Our target was the putative pre-16S rRNA nuclease of Pseudomonas aeruginosa, and the site was a patch of helix, strand and loop, faced by an antibody Fv.

The target sequence: MASDKPLRLLLGFDYGTRQIGVAVGQAVTGQARELCVLKAQNGVPDWNRVEALIKEWQPDAIVVGLPLNMDGSPSEMSERAEKFGRRLNGRFNLPVFTHDERLTTYAAKGERLAQGQRDGYRERPVDALAAALLLEGWLAEHPD

The starting antibody: VH: QVQLQESGPGLVKPSETLSLTCTVSGFSLSSSIMHWVRQAPGKGLEWLGVINTGGKTTYNTPFTSRLTISVDTSKNQFSLKLSSVTAADTAVYYCARQESSLLGHWGQGTLVTVSS VL: EIVLTQSPDFQSVTPKEKVTITCRASQSVFNDLHWYQQKPDQSPKLLIKHASYLASGIPSRFSGSGSGTDFTLTINSLEAEDAATYYCQQGLRLPWTFGQGTKLEIK

Modelled complex:
Amino acid sequence: MASDKPLRLLLGFDYGTRQIGVAVGQAVTGQARELCVLKAQNGVPDWNRVEALIKEWQPDAIVVGLPLNMDGSPSEMSERAEKFGRRLNGRFNLPVFTHDERLTTYAAKGERLAQGQRDGYRERPVDALAAALLLEGWLAEHPD
Amino acid sequence: QVQLQESGPGLVKPSETLSLTCTVSGFSLSSSIMHWVRQAPGKGLEWLGVINTGGKTTYNTPFTSRLTISVDTSKNQFSLKLSSVTAADTAVYYCARQESSLLGHWGQGTLVTVSS
Amino acid sequence: EIVLTQSPDFQSVTPKEKVTITCRASQSVFNDLHWYQQKPDQSPKLLIKHASYLASGIPSRFSGSGSGTDFTLTINSLEAEDAATYYCQQGLRLPWTFGQGTKLEIK
């Protein structure tokens, strides 16, 4: 339908089989903010919570991190993340992009983790912060 | 040394187009996200818009039909055009460079008066 | 649009006193809330980043606190040079917005 809309606001997902980190980002400023962590059972989240996030934030697109092997080959988890992306696209009719997590960078992650710990952020931050970092990485590579 | 300098005419007639240029030094405009902010005399700060490194823009809602923000990286220039101005557009105009979710470096500002 | 409401609008303060300025956001901005100082005829100057981190070169008498919707800027022992207008700014959502400002004057 309106898949050619300008991308203004995106959700990012750090996929895991037990926990899924969620972040929101703004395309023009390249800034993302961790939102929450979703529990998952064998990679399946509570889809009502996913729908609620989408209704609240009304993103134009979604980014899902791909945890590839260090040599760039697909891993079992990266294949599950791609399937999760197809589920998001199918359920919510939103464009879904993927982002290679290998280059999003543990130096920047360490700095953001320390800042999050000092801010007293209660939701266990690692997965949600990881989603924010991958989303910022994607936005930096796609400024258009 | 990061520096930003606004320039343009100090006086603009009503209904005409206000044009400003921000000249930068000490950083690369091609890798920076840049904003315009204004301040009417005696009033607060009003965010106008932003342009990112890919040329994508967002403008504050009241300005979407009148405002154009652009970058010319070959001239190291960041620009604003505001069409159909009125006395309400009289303000000091600032260019600013984004840092994270904030404006870390500001120009000194340039006053634009809209008057006959 | 996220509205930031500062309090007070104006305060006349004796040197050496503690000053507290508040900023309330109409919805959570997490810690994407920043403070600027603007002296007369000058551009705004970054004061506090991300609610609580002092910008480079800012004296330690300034501090910030808060998260979510309620934020505070504190000047522990006011100096004459602190006479200025102070603004909060949120960077969570476009359009970025500023509070209406708090003007401090010295008695």

Every structure and outcome here came from a model's prediction, and none from an experiment. I'll mark antibody residues as heavy or light, numbered sequentially along each chain. Unmarked residues belong to the target.

At the start, the heavy loops gathered around the helical residues V28 and T29 and the loop residue P143. The light chain covered R33 and L35 on a strand, and also reached T29, W57 and D119.

The first mutant combined heavy K56S with light N31D, and predicted affinity increased. The lysine, in CDR-H2, had leaned on V28 and hydrogen-bonded to the backbones of L7 and D144, whereas serine bonded to the backbone of P143. In CDR-L1, aspartate exchanged hydrogen bonds to R33 and D119 for a salt bridge with the positively charged R33. Either mutation could have been responsible, and both went into the current lead.

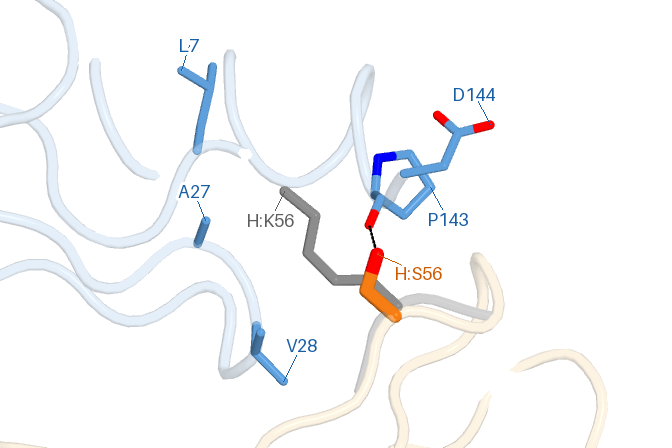
Heavy K56S near L7, V28, P143 and D144, with the old side chain gray, the new one orange and the target blue. These views use one predicted model apiece and draw its polar contacts as dashes; some don't hold up in repeat predictions, and the text doesn't count them.

Heavy T53S with heavy T58E, both in CDR-H2, ranked about the same. Serine merely grazed P143, as threonine had. Heavy position 58 went from brushing V28 to resting against it and forming a salt bridge with R8. That attractive pairing brought no net gain, so the current lead stood.

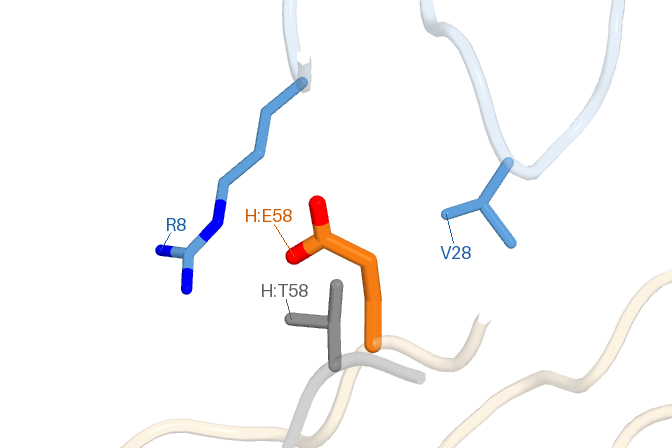
Heavy T58E beside R8 and V28.

Heavy T58E then came paired with heavy I33V, and the predicted effect was slightly positive. Glutamate again reached R8 and V28, while the shorter valine in CDR-H1 gave up isoleucine's close fit against T29. Neither was tested alone, so I can't divide the credit. This mutant became the current lead.

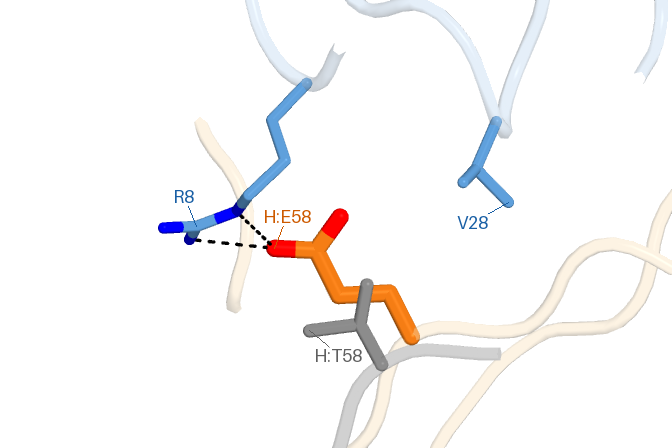
Heavy T58E with R8 and V28.

Heavy T53S with heavy L102A left predicted affinity essentially unchanged. Heavy position 53 stayed at the fringe of P143, and heavy position 102, in CDR-H3, had no lasting contact before or after. Probably there was little to lose by trimming them. Neither was kept.

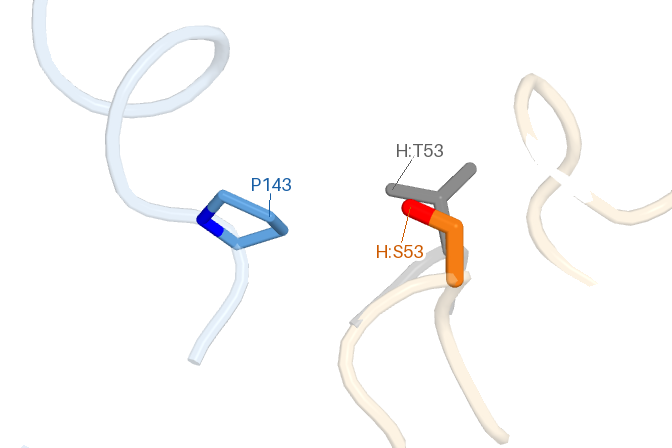
Heavy T53S next to P143.

Heavy T53I, on its own, ranked level with the current lead and was set aside. The more hydrophobic isoleucine settled against the ring of P143, but heavy S56 lost its hydrogen bond to that residue. Gains and losses may have cancelled.

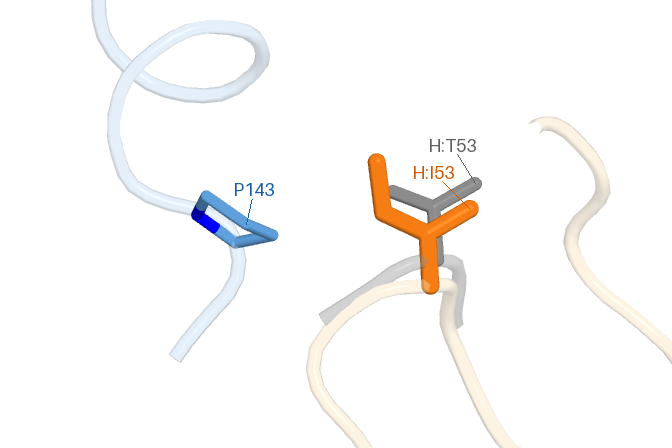
Heavy T53I next to P143.

With light F30D and light Y53D, predicted affinity decreased sharply. The phenylalanine in CDR-L1 had lain across R33 and L35, while aspartate hardly reached the strand. In CDR-L2, the other aspartate replaced a glancing contact at Q115 with a salt bridge to R118. My reading is that a new charge pair could not repay the lost nonpolar packing, though the mutations were not separated.

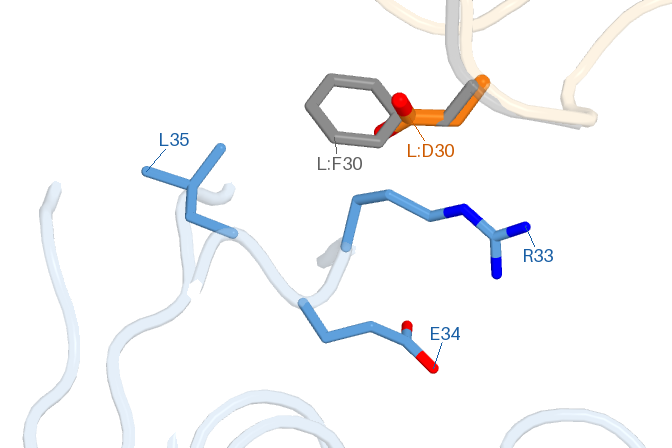
Light F30D alongside R33, E34 and L35.

Heavy E58D with light F30W ranked far worse. The shorter acid held the salt bridge to R8 and the contact with V28, but no longer nestled against R8. Tryptophan left R33 and lay against L35 and R124. Looser packing on either chain might account for the drop.

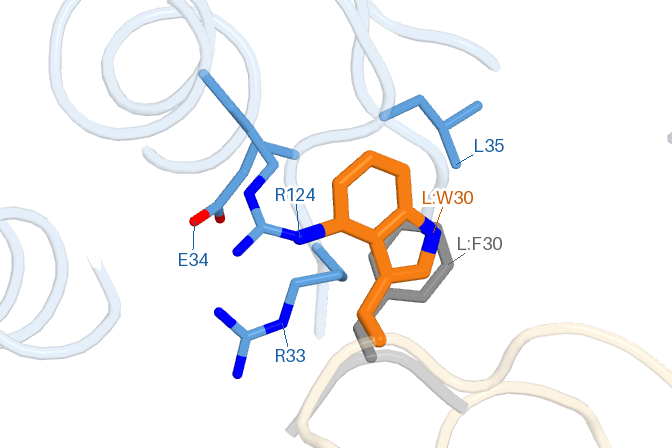
Light F30W among R33, E34, L35 and R124.

Heavy S56N with light D32Y was far less likely to bind, by the model. Serine had bonded to the P143 backbone, and the aspartate, in CDR-L1, had formed a salt bridge with R33. The mutant could not be placed reliably, so its contacts were unknown. A bulky, neutral ring in place of R33's charge partner was a plausible cause, but an unproven one.

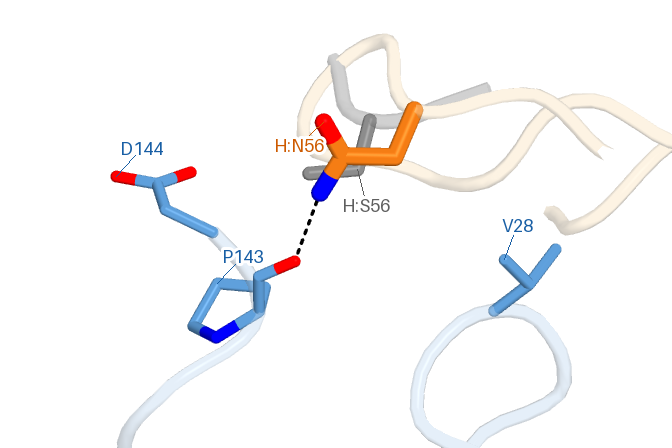
Heavy S56N with V28, P143 and D144.

For heavy Q98Y with light R93I, the predicted effect was strongly negative. Glutamine, in CDR-H3, had fitted against T29 and bonded to its backbone, and arginine, in CDR-L3, had lain along W57. Again no trustworthy complex emerged. Tyrosine may have been too large for the glutamine's place, but I had no new contacts to check that against.

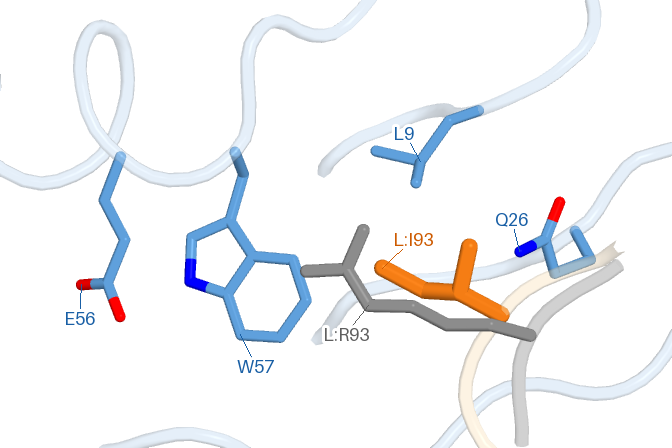
Light R93I with L9, Q26, E56 and W57.

Heavy N52F with heavy S100H decreased predicted affinity steeply. The asparagine, in CDR-H2, had hydrogen-bonded to the backbones of V28 and P143, while the serine, in CDR-H3, had only skimmed Q31. The new arrangement was uncertain. A phenylalanine side chain cannot make those bonds, so I suspect it more, without clearing the histidine.

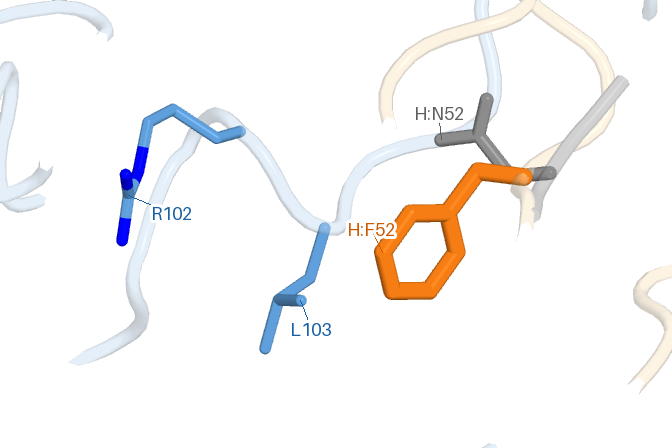
Heavy N52F with R102 and L103, the old binder laid onto the new pose.

Heavy S56G had a neutral predicted effect and was not adopted. Glycine gave up the hydrogen bond to P143 and made only faint contact with V28, which suggested that the serine's bond was dispensable.

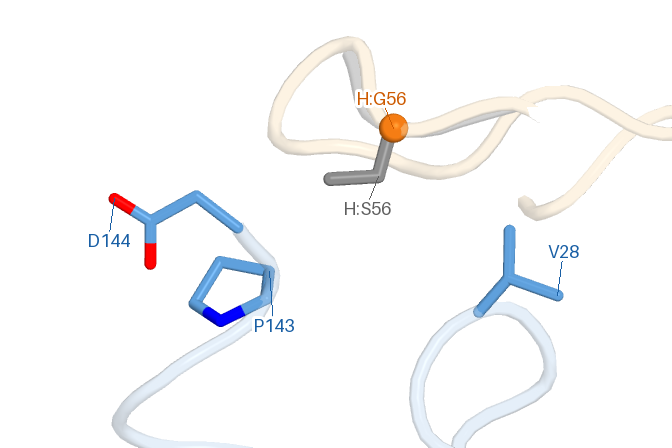
Heavy S56G near V28, P143 and D144.

Light F30W, this time alone, ranked worse. The larger ring retained R33 and L35 and added Y121, R122 and R124. Meanwhile, light L92 came away from W57, and light W96 from T29. Perhaps making room for tryptophan unsettled CDR-L3, at a cost the added contacts did not cover.

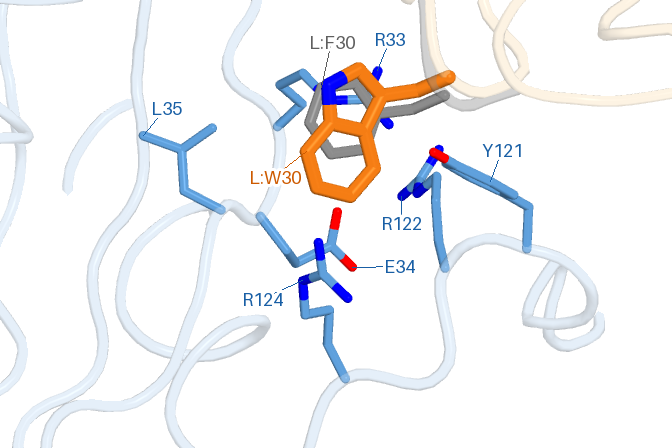
Light F30W with R33, L35, Y121, R122 and R124.

Light G91S increased predicted affinity slightly. Glycine, in CDR-L3, had made no stable contact, whereas serine hydrogen-bonded to Q26 through its own backbone. Light L94 also closed against Q26, and light W96 gained a hydrogen bond to it. Serine is less flexible than glycine, so it may have steadied the loop. The mutation joined the current lead.

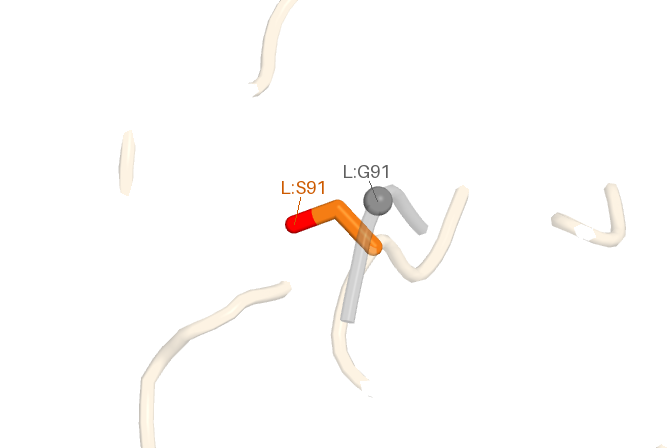
Light G91S, with no target residue close enough to draw.

Light D31N with light W96Y was about as likely to bind as the current lead, by the model. The salt bridge to R33 softened to a hydrogen bond, and tyrosine scarcely reached Q26 and T29, which tryptophan had engaged. New contacts from light H50 and light Y53 to Q115 may have compensated. The pair was not carried forward.

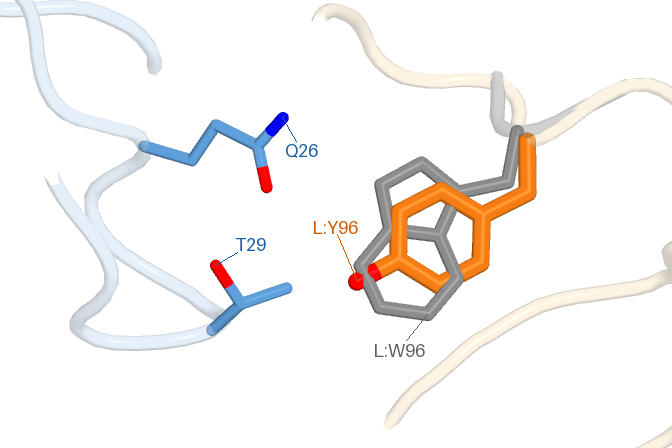
Light W96Y beside Q26 and T29.

Light Y53E with light R93F made no real difference to the ranking, so the current lead remained. Glutamate lost tyrosine's hydrogen bond and packing at D119 and found no steady partner. Phenylalanine rested on W57 as arginine had, hinting that this position needed surface more than charge.

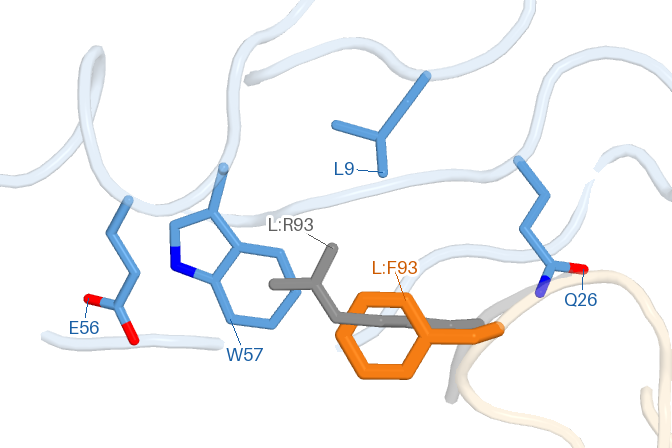
Light R93F with L9, Q26, E56 and W57.

Heavy H35N with heavy S56F had a negative predicted effect. In CDR-H1, asparagine lost histidine's marginal contact with T29. Phenylalanine traded the P143 hydrogen bond for packing against P6 and V28. Heavy Q98 also lost its bond to T29, and light L94 slipped off Q26 and T29, so either mutation may have disturbed that part of the interface.

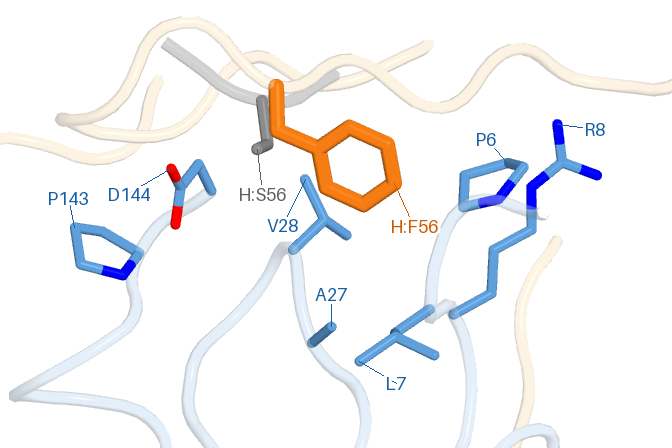
Heavy S56F among P6, R8, V28 and P143.

Heavy V33H left predicted affinity about where it was, and was not kept. Valine had only brushed V28 and T29, while histidine pressed against T29 and bonded to its backbone. Heavy E58, however, lost its salt bridge to R8, possibly offsetting the gain.

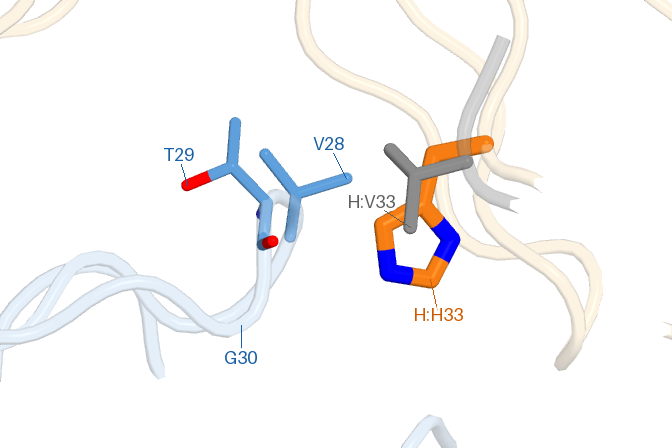
Heavy V33H beside V28, T29 and G30.

The best design overall therefore carried heavy I33V, heavy K56S, heavy T58E, light N31D and light G91S. It ranked far better than the start, and its interface was predicted with confidence.

Its sequence: VH: QVQLQESGPGLVKPSETLSLTCTVSGFSLSSSVMHWVRQAPGKGLEWLGVINTGGSTEYNTPFTSRLTISVDTSKNQFSLKLSSVTAADTAVYYCARQESSLLGHWGQGTLVTVSS VL: EIVLTQSPDFQSVTPKEKVTITCRASQSVFDDLHWYQQKPDQSPKLLIKHASYLASGIPSRFSGSGSGTDFTLTINSLEAEDAATYYCQQSLRLPWTFGQGTKLEIK

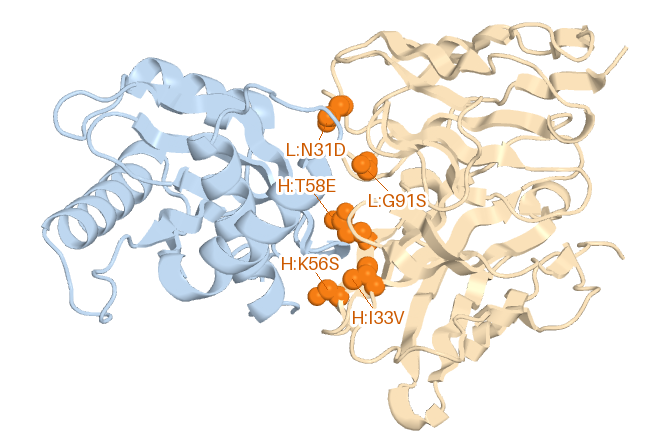
The whole final complex, with the target pale blue, the antibody pale orange and the side chains that differ from the start as orange spheres.

So what did this target want? Around V28, T29 and P143, the predictions favored amides able to bond to the target's backbone, heavy N52 and heavy Q98, with nonpolar support from heavy V50. Nearby, they favored a small residue at heavy position 56 and, more tentatively, glutamate at heavy position 58 facing R8. On the strand, they preferred phenylalanine at light position 30 over R33 and L35, with the acidic light D32 beside it, while the charge of light D31 looked negotiable. In CDR-L3, they favored light S91 near Q26, hydrophobic light L94 and light W96 at T29, and a long or aromatic side chain at light position 93 against W57.

The clearest thing to avoid was tryptophan at light position 30. The other warnings came only from paired mutations: an acid at that same position, a shorter acid at heavy position 58, and aromatic rings in place of light D32, heavy N52, heavy S56 or heavy Q98. Throughout, an added contact was no guarantee of higher predicted affinity, especially when existing ones gave way.